The target was acyl-[acyl-carrier-protein]--UDP-N-acetylglucosamine O-acyltransferase.

Target sequence: MLPNLGIIAGRGSLPYLIAGNYTKQGGNCYIAAIKDEADIEQIKDFEYKILKIGMVGEAIKYFKEHKVKNIIFIGGVNRPNFKNLAVDKIGGLLLFKIVGQKIRGDDSLLKIVADFFESYGFKVISSNEIYKNQQGNSNIITNTNPISSDKNDIELGIKLLNHLSAFDIAQSVIVESGYILGIEAAEGTDNLITRCADLRKNPHGGVLVKIAKLGQDNRLDMPTIGPNTIKNLAKYNYKGVAIQKNNVIIVEEELTIKLANKHKIFITKC

Starting minibinder sequence: SLEELEEQGKEIIDLMDQPPFPHDFRIVISELADLLEEEADLSADEAEARLARIVRRADRRADREAARHGLRRGRRGRR

Structure prediction before any mutation:
Amino acid sequence: MLPNLGIIAGRGSLPYLIAGNYTKQGGNCYIAAIKDEADIEQIKDFEYKILKIGMVGEAIKYFKEHKVKNIIFIGGVNRPNFKNLAVDKIGGLLLFKIVGQKIRGDDSLLKIVADFFESYGFKVISSNEIYKNQQGNSNIITNTNPISSDKNDIELGIKLLNHLSAFDIAQSVIVESGYILGIEAAEGTDNLITRCADLRKNPHGGVLVKIAKLGQDNRLDMPTIGPNTIKNLAKYNYKGVAIQKNNVIIVEEELTIKLANKHKIFITKC
Amino acid sequence: SLEELEEQGKEIIDLMDQPPFPHDFRIVISELADLLEEEADLSADEAEARLARIVRRADRRADREAARHGLRRGRRGRR
């Protein structure tokens, strides 16, 4: 029997998709939707409560009332204006701890927050534990497979992204025949796909490589690919995409794989 | 030490969530928010000293408010 899951939800559709997948697995989930960040229209078919970001005690009370044991932080949140922040008592205790830990210089904000929630009896988990996709040990999940030249390009992309991870500046790259066509900075994966299409020598070439980056901002969201990613790759006749195993989520997985197979685009795990 | 300041601050915040202290709680939160916003421009010693002042001010506010309402505060020399 799956434990009750609490989701602290910011921006985007990922909180909804995680809640849906967990429910399909037979689990119960309860959403603490951050006011003015979460998309209520996507989450409203689930059990949820809307909370201001500083109402940490209310979030804990809500989760405990529903016997939540595991919590996850999903979705982007704008940096709050701390001077006008509404907080409850437990939110004040967390703020005091954040200030003290920042003075020490020891811990990231996410770790401080996660440890704080765990001190109230919760287990903070990663989104990968929720997406227990049992693809076996195969790194290829589509009917179309990368060929040797694609694998070489993928390896080059992985090397580059690993070297760049220290600078917190990239999570995607596009490679064609041993040449880097583009490195994602602020524009996002879809815009990278679009702008690199004209840089290719082969209008049916190019591979996308996407991994989770390591940086100071300790992302709350995991990187994803989904149906729109595949539609964009197909629009420009790219060969496929390689994603970091366990650290990049395939949203709407069944549809995403179906679209990739329809357009003979590979998805492989690296 | 910084650990002692954290424990003092937690005790004061716990007290300030009870009547008659709600205004003083908002003052402490505002002072902590200011420090958090400015800490990158401070040395560790300067930031710790600022935190100590926040705690001392909060402690004095709690003492004055308790005296006004005939309340007795807890341990750590607050009696």

All structures and binding outcomes here were predicted by a model, and none was measured experimentally.

The design with valine in place of the binder's Leu51 was predicted to bind less avidly than the starting sequence, the initial incumbent. Leu51, in helix 3, had rested against target Phe96 and Ile103. The variant could not be placed reliably on the target, perhaps because the shorter valine fell short of this hydrophobic pair.

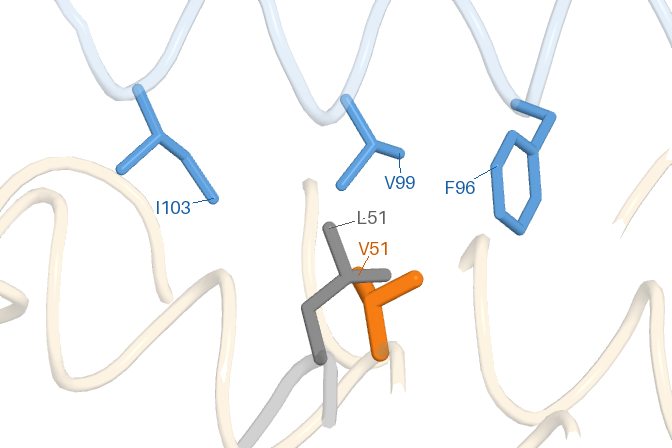
Valine (orange) in place of binder Leu51 (gray), with target Phe96, Val99 and Ile103 (blue). Here and below, any dashes link polar atoms that lie close in one sampled model; the description keeps to bonds found in a majority of the models.

Methionine in place of Ala33 made the binder stick far less tightly in the model. This helix 2 alanine had sat against target Phe82, and no dependable binding mode emerged for the mutant, suggesting little room for a long side chain.

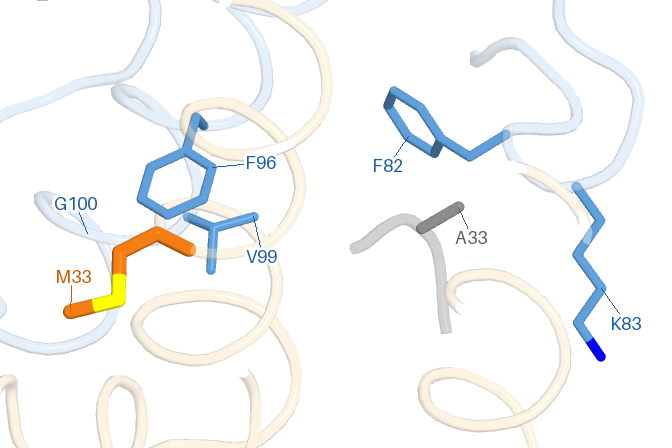
Methionine in place of Ala33, overlaid on the earlier pose near target Phe82 and Lys83.

With proline in place of the binder's Glu6, predicted affinity turned out lower. Glu6, in helix 1, had touched target Phe96 and formed a salt bridge with target Arg104. The new complex was uncertain; proline removes the charge and also tends to distort helices.

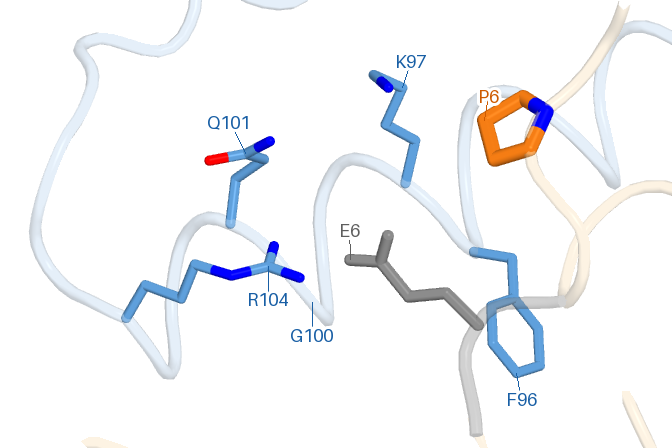
Proline in place of Glu6, overlaid on the earlier pose near target Phe96 and Arg104.

With tyrosine in place of the binder's Ile13, modelled binding deteriorated. From helix 1, isoleucine had contacted target Leu93 and Phe96. The variant had no well-defined pose, and its bulkier, more polar ring may have fitted that patch poorly.

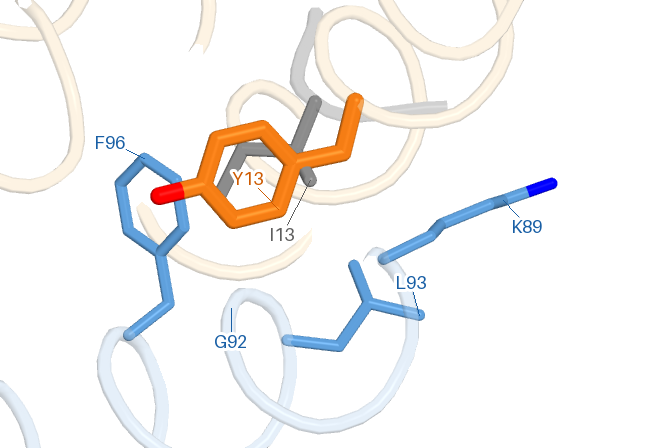
Tyrosine in place of Ile13, with target Gly92, Leu93 and Phe96.

The design with arginine in place of Leu2 was a worse predicted binder than the incumbent. Near the start of the binder's helix 1, leucine had lain against target Ile103 and Arg104. The mutant's position was unresolved, but a positive charge beside that target arginine was plausibly unfavorable.

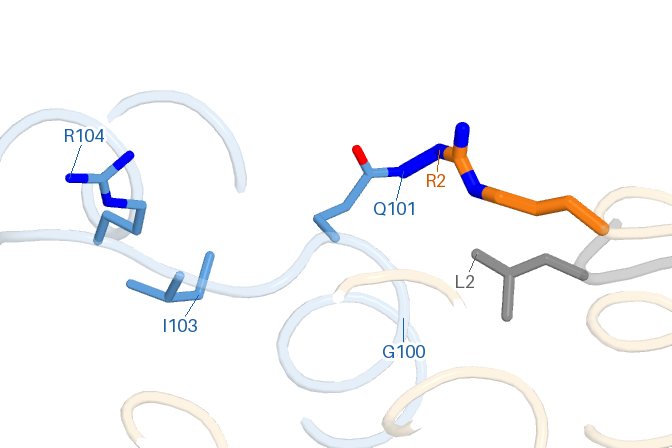
Arginine in place of Leu2, with target Ile103 and Arg104.

The variant with alanine in place of the binder's Asp17 was expected to bind more avidly, and it became the incumbent. Both residues contacted target Lys89, so the contacts did not explain the gain. Alanine's greater preference for helices may have steadied helix 1.

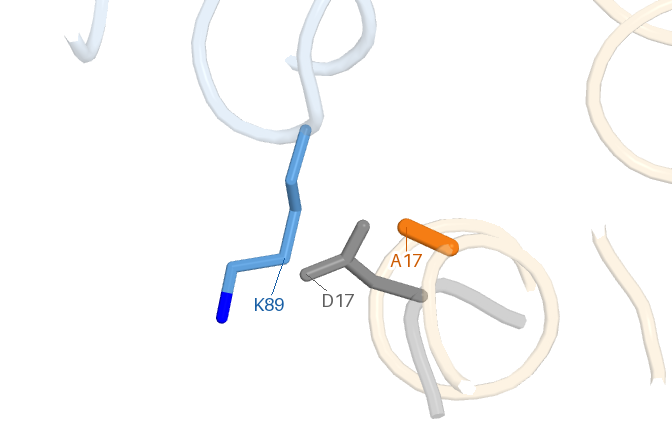
Alanine in place of Asp17, with target Lys89.

Phenylalanine in place of Leu5 made the modelled binder hold the target far less tightly. The helix 1 leucine had only grazed target Phe96, whereas the ring pressed against it and target Gly100. Binder Asp14 and Leu35 also gained contacts with target Lys89 and Ile103, respectively. However, binder Leu2 lost target Ile103, and binder Glu6 lost both target Phe96 and its bridge to target Arg104. The ring apparently displaced interactions worth more than those it added.

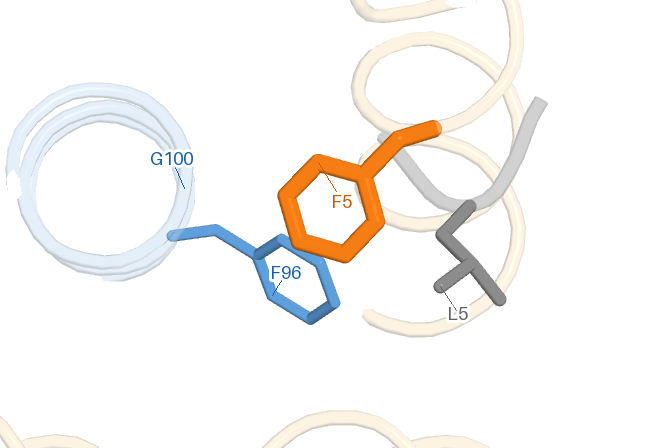
Phenylalanine in place of Leu5, with target Phe96 and Gly100.

Computed affinity with serine in place of the binder's Phe25 came out far lower. This helix 2 ring had covered target Val87 and Asp88, in a loop, and the adjoining Lys89. No reliable complex was found, probably because a small polar residue could not replace that broad surface.

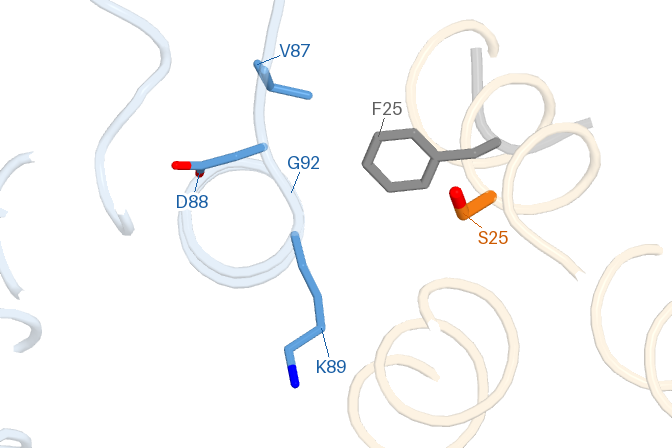
Serine in place of Phe25, with target Val87, Asp88 and Lys89.

Predicted binding with valine in place of the binder's Ile13 weakened. Valine kept the contacts with target Gly92, Leu93 and Phe96. Elsewhere, binder Asp14 met target Lys89, while target Phe96 gained binder Val28 and lost binder Glu6. These shifts gave no clear explanation, although the tyrosine and valine results together suggested a site closely matched to isoleucine's size.

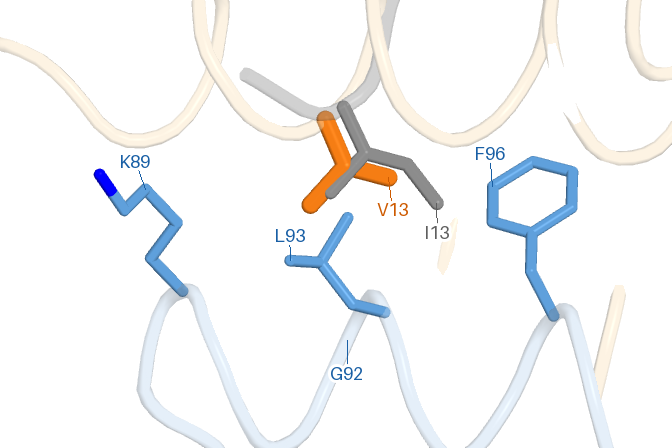
Valine in place of Ile13, with target Gly92, Leu93 and Phe96.

The design with phenylalanine in place of Leu51 was computed to be a far worse binder than the incumbent. The leucine's packing against target Phe96 and Ile103 gave way to an uncertain pose. Since valine had also fared poorly, shape appeared to matter here as well as hydrophobicity.

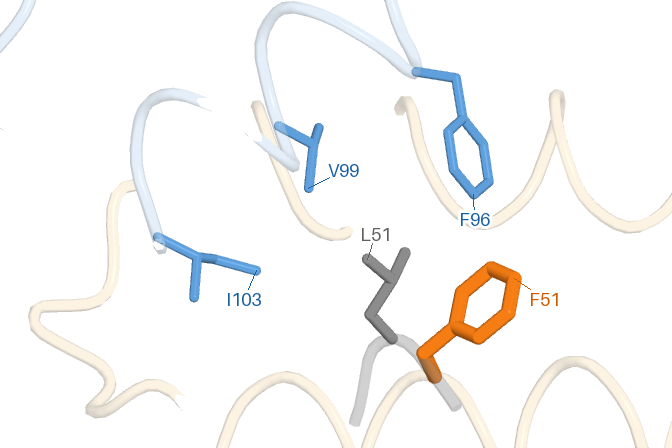
Phenylalanine in place of Leu51, overlaid on the earlier pose near target Phe96, Val99 and Ile103.

The variant with aspartate in place of the binder's Glu3 was predicted to bind more avidly than the incumbent. The helix 1 glutamate had scarcely reached target Arg104, whereas aspartate formed a salt bridge with it. The shorter side chain presumably positioned the same charge better, and it was carried forward with Ala17.

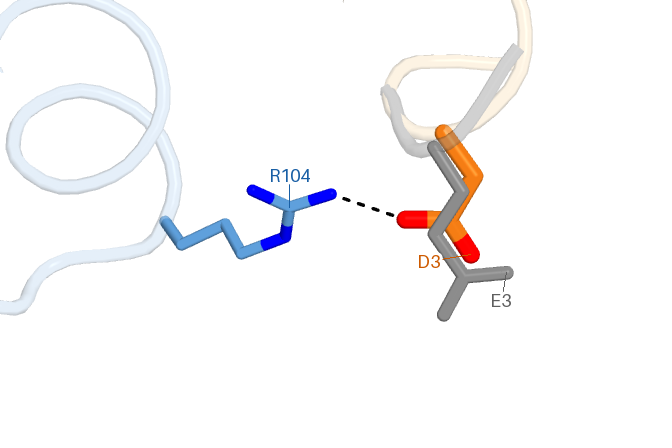
Aspartate in place of Glu3, with target Arg104.

Glutamine in place of Ala33 made the binder's predicted grip far looser. In the incumbent, alanine lay against target Phe82 and Lys83, while the mutant could not be positioned with confidence. Long polar and nonpolar side chains had now fared alike, pointing to crowding as the cause.

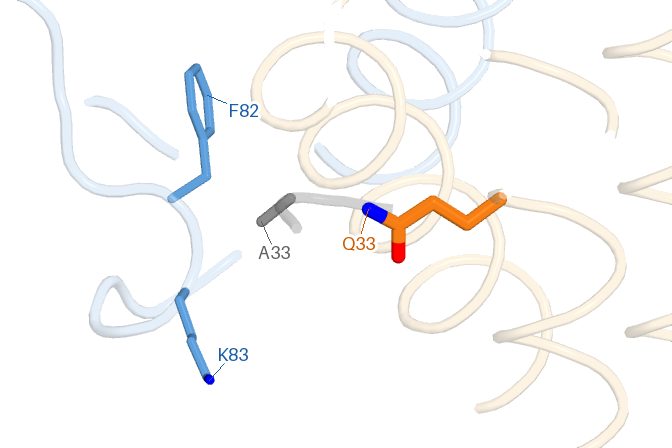
Glutamine in place of Ala33, overlaid on the earlier pose near target Phe82 and Lys83.

With histidine in place of the binder's Glu6, modelled affinity turned out lower. Histidine leaned on target Lys97, giving up the contact with target Phe96 and the salt bridge to target Arg104. As with proline, loss of the negative charge was a likely cause.

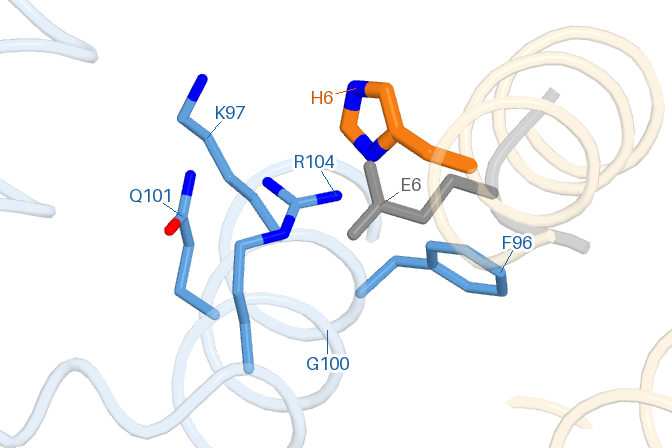
Histidine in place of Glu6, with target Phe96, Lys97 and Arg104.

With valine in place of the binder's Lys10, computed binding deteriorated sharply. This helix 1 lysine had packed against target Leu93, despite lying near the like charge of target Lys97. The variant had no trustworthy pose. Any relief of repulsion may have been outweighed by valine's shorter reach and weaker preference for helices.

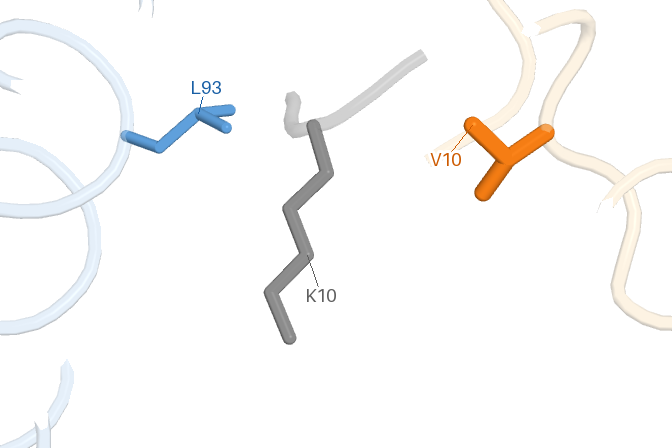
Valine in place of Lys10, overlaid on the earlier pose near target Leu93.

The design with isoleucine in place of Glu39 was a better predicted binder and became the incumbent. On the binder's helix 2, glutamate had only brushed target Lys102. Isoleucine packed against both that lysine and target Ile103, and binder Leu51 gained a contact with target Val99. Nonpolar packing seemed to serve better here than an acid that formed no salt bridge to the target.

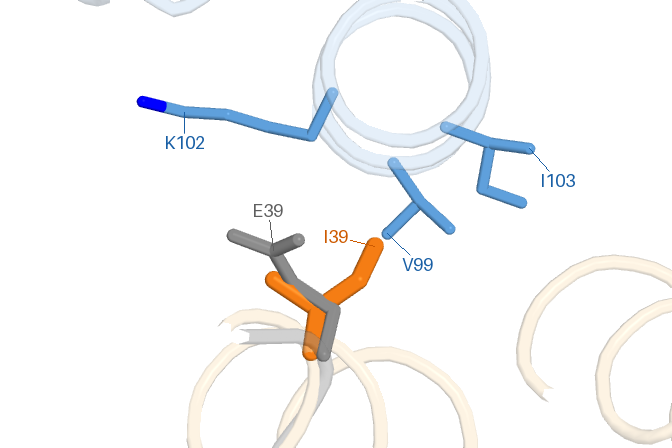
Isoleucine in place of Glu39, with target Val99, Lys102 and Ile103.

The variant with aspartate in place of the binder's Glu6 was expected to bind about as well as the incumbent, which was retained. Aspartate kept the bridge to target Arg104 but lost target Phe96, and binder Leu51 lost target Val99. Set beside proline and histidine, this suggested that charge mattered more than packing at this position.

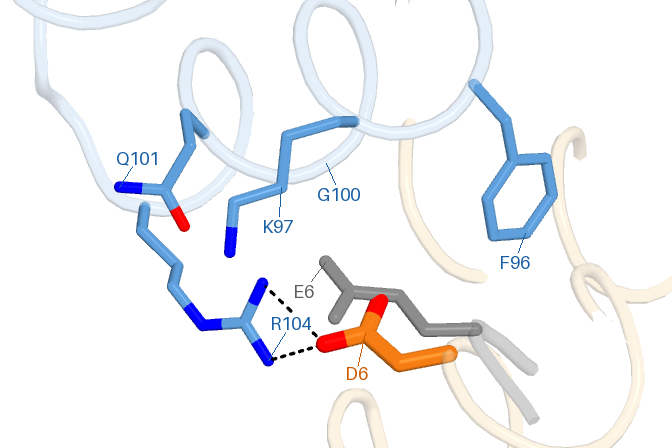
Aspartate in place of Glu6, with target Phe96 and Arg104.

With aspartate in place of Glu38, the binder stuck about as tightly as before in the model. Neither acid at this helix 2 position made a persistent contact with the target, consistent with the neutral result. The mutation was not kept.

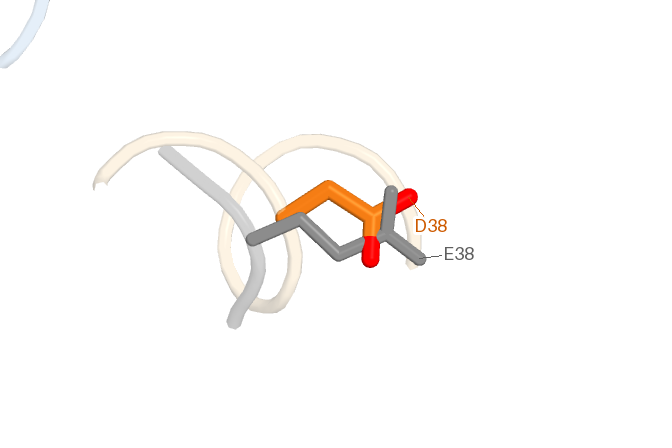
Aspartate in place of Glu38, with no target residue near enough to be drawn.

The best design combined aspartate in place of Glu3, alanine in place of Asp17 and isoleucine in place of Glu39. It was predicted to bind far better than the starting sequence, and its interface was modelled with confidence.

Final sequence: SLDELEEQGKEIIDLMAQPPFPHDFRIVISELADLLEEIADLSADEAEARLARIVRRADRRADREAARHGLRRGRRGRR

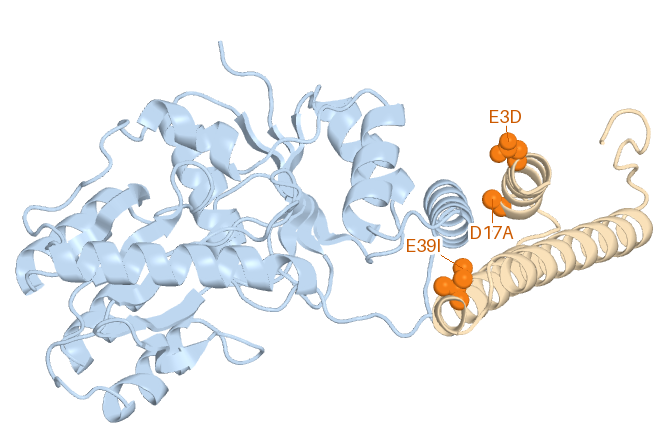
The final complex, with the target pale blue, the binder pale orange and the mutated side chains as orange spheres.

Overall, the predictions favored a closely fitted hydrophobic face along the target's helical residues from Lys89 to Arg104 and the preceding loop. On the binder, they preferred isoleucine at 13 and leucine at 51 around target Phe96, phenylalanine at 25 over target Val87 and Asp88, and a small alanine at 33 against target Phe82. Nonpolar side chains at binder positions 2 and 39 suited the surface around target Ile103. Binder Ile29, Leu32, Leu35, Leu36, Ala47 and Val55 completed this face but were not varied.

Around that face, the predictions favored acids opposite target Arg104, with aspartate at binder position 3 and either acid at 6. They also preferred lysine to valine at 10 and alanine to aspartate at 17. Binder Asp14 and Asp34 bridged to target Lys89 and Lys83, respectively, though their contributions were untested. The changes to avoid in the binder, according to the model, were added bulk at 5 or 33, larger or smaller side chains at 13 or 51, loss of the ring at 25, a positive charge at 2 and removal of the acid at 6.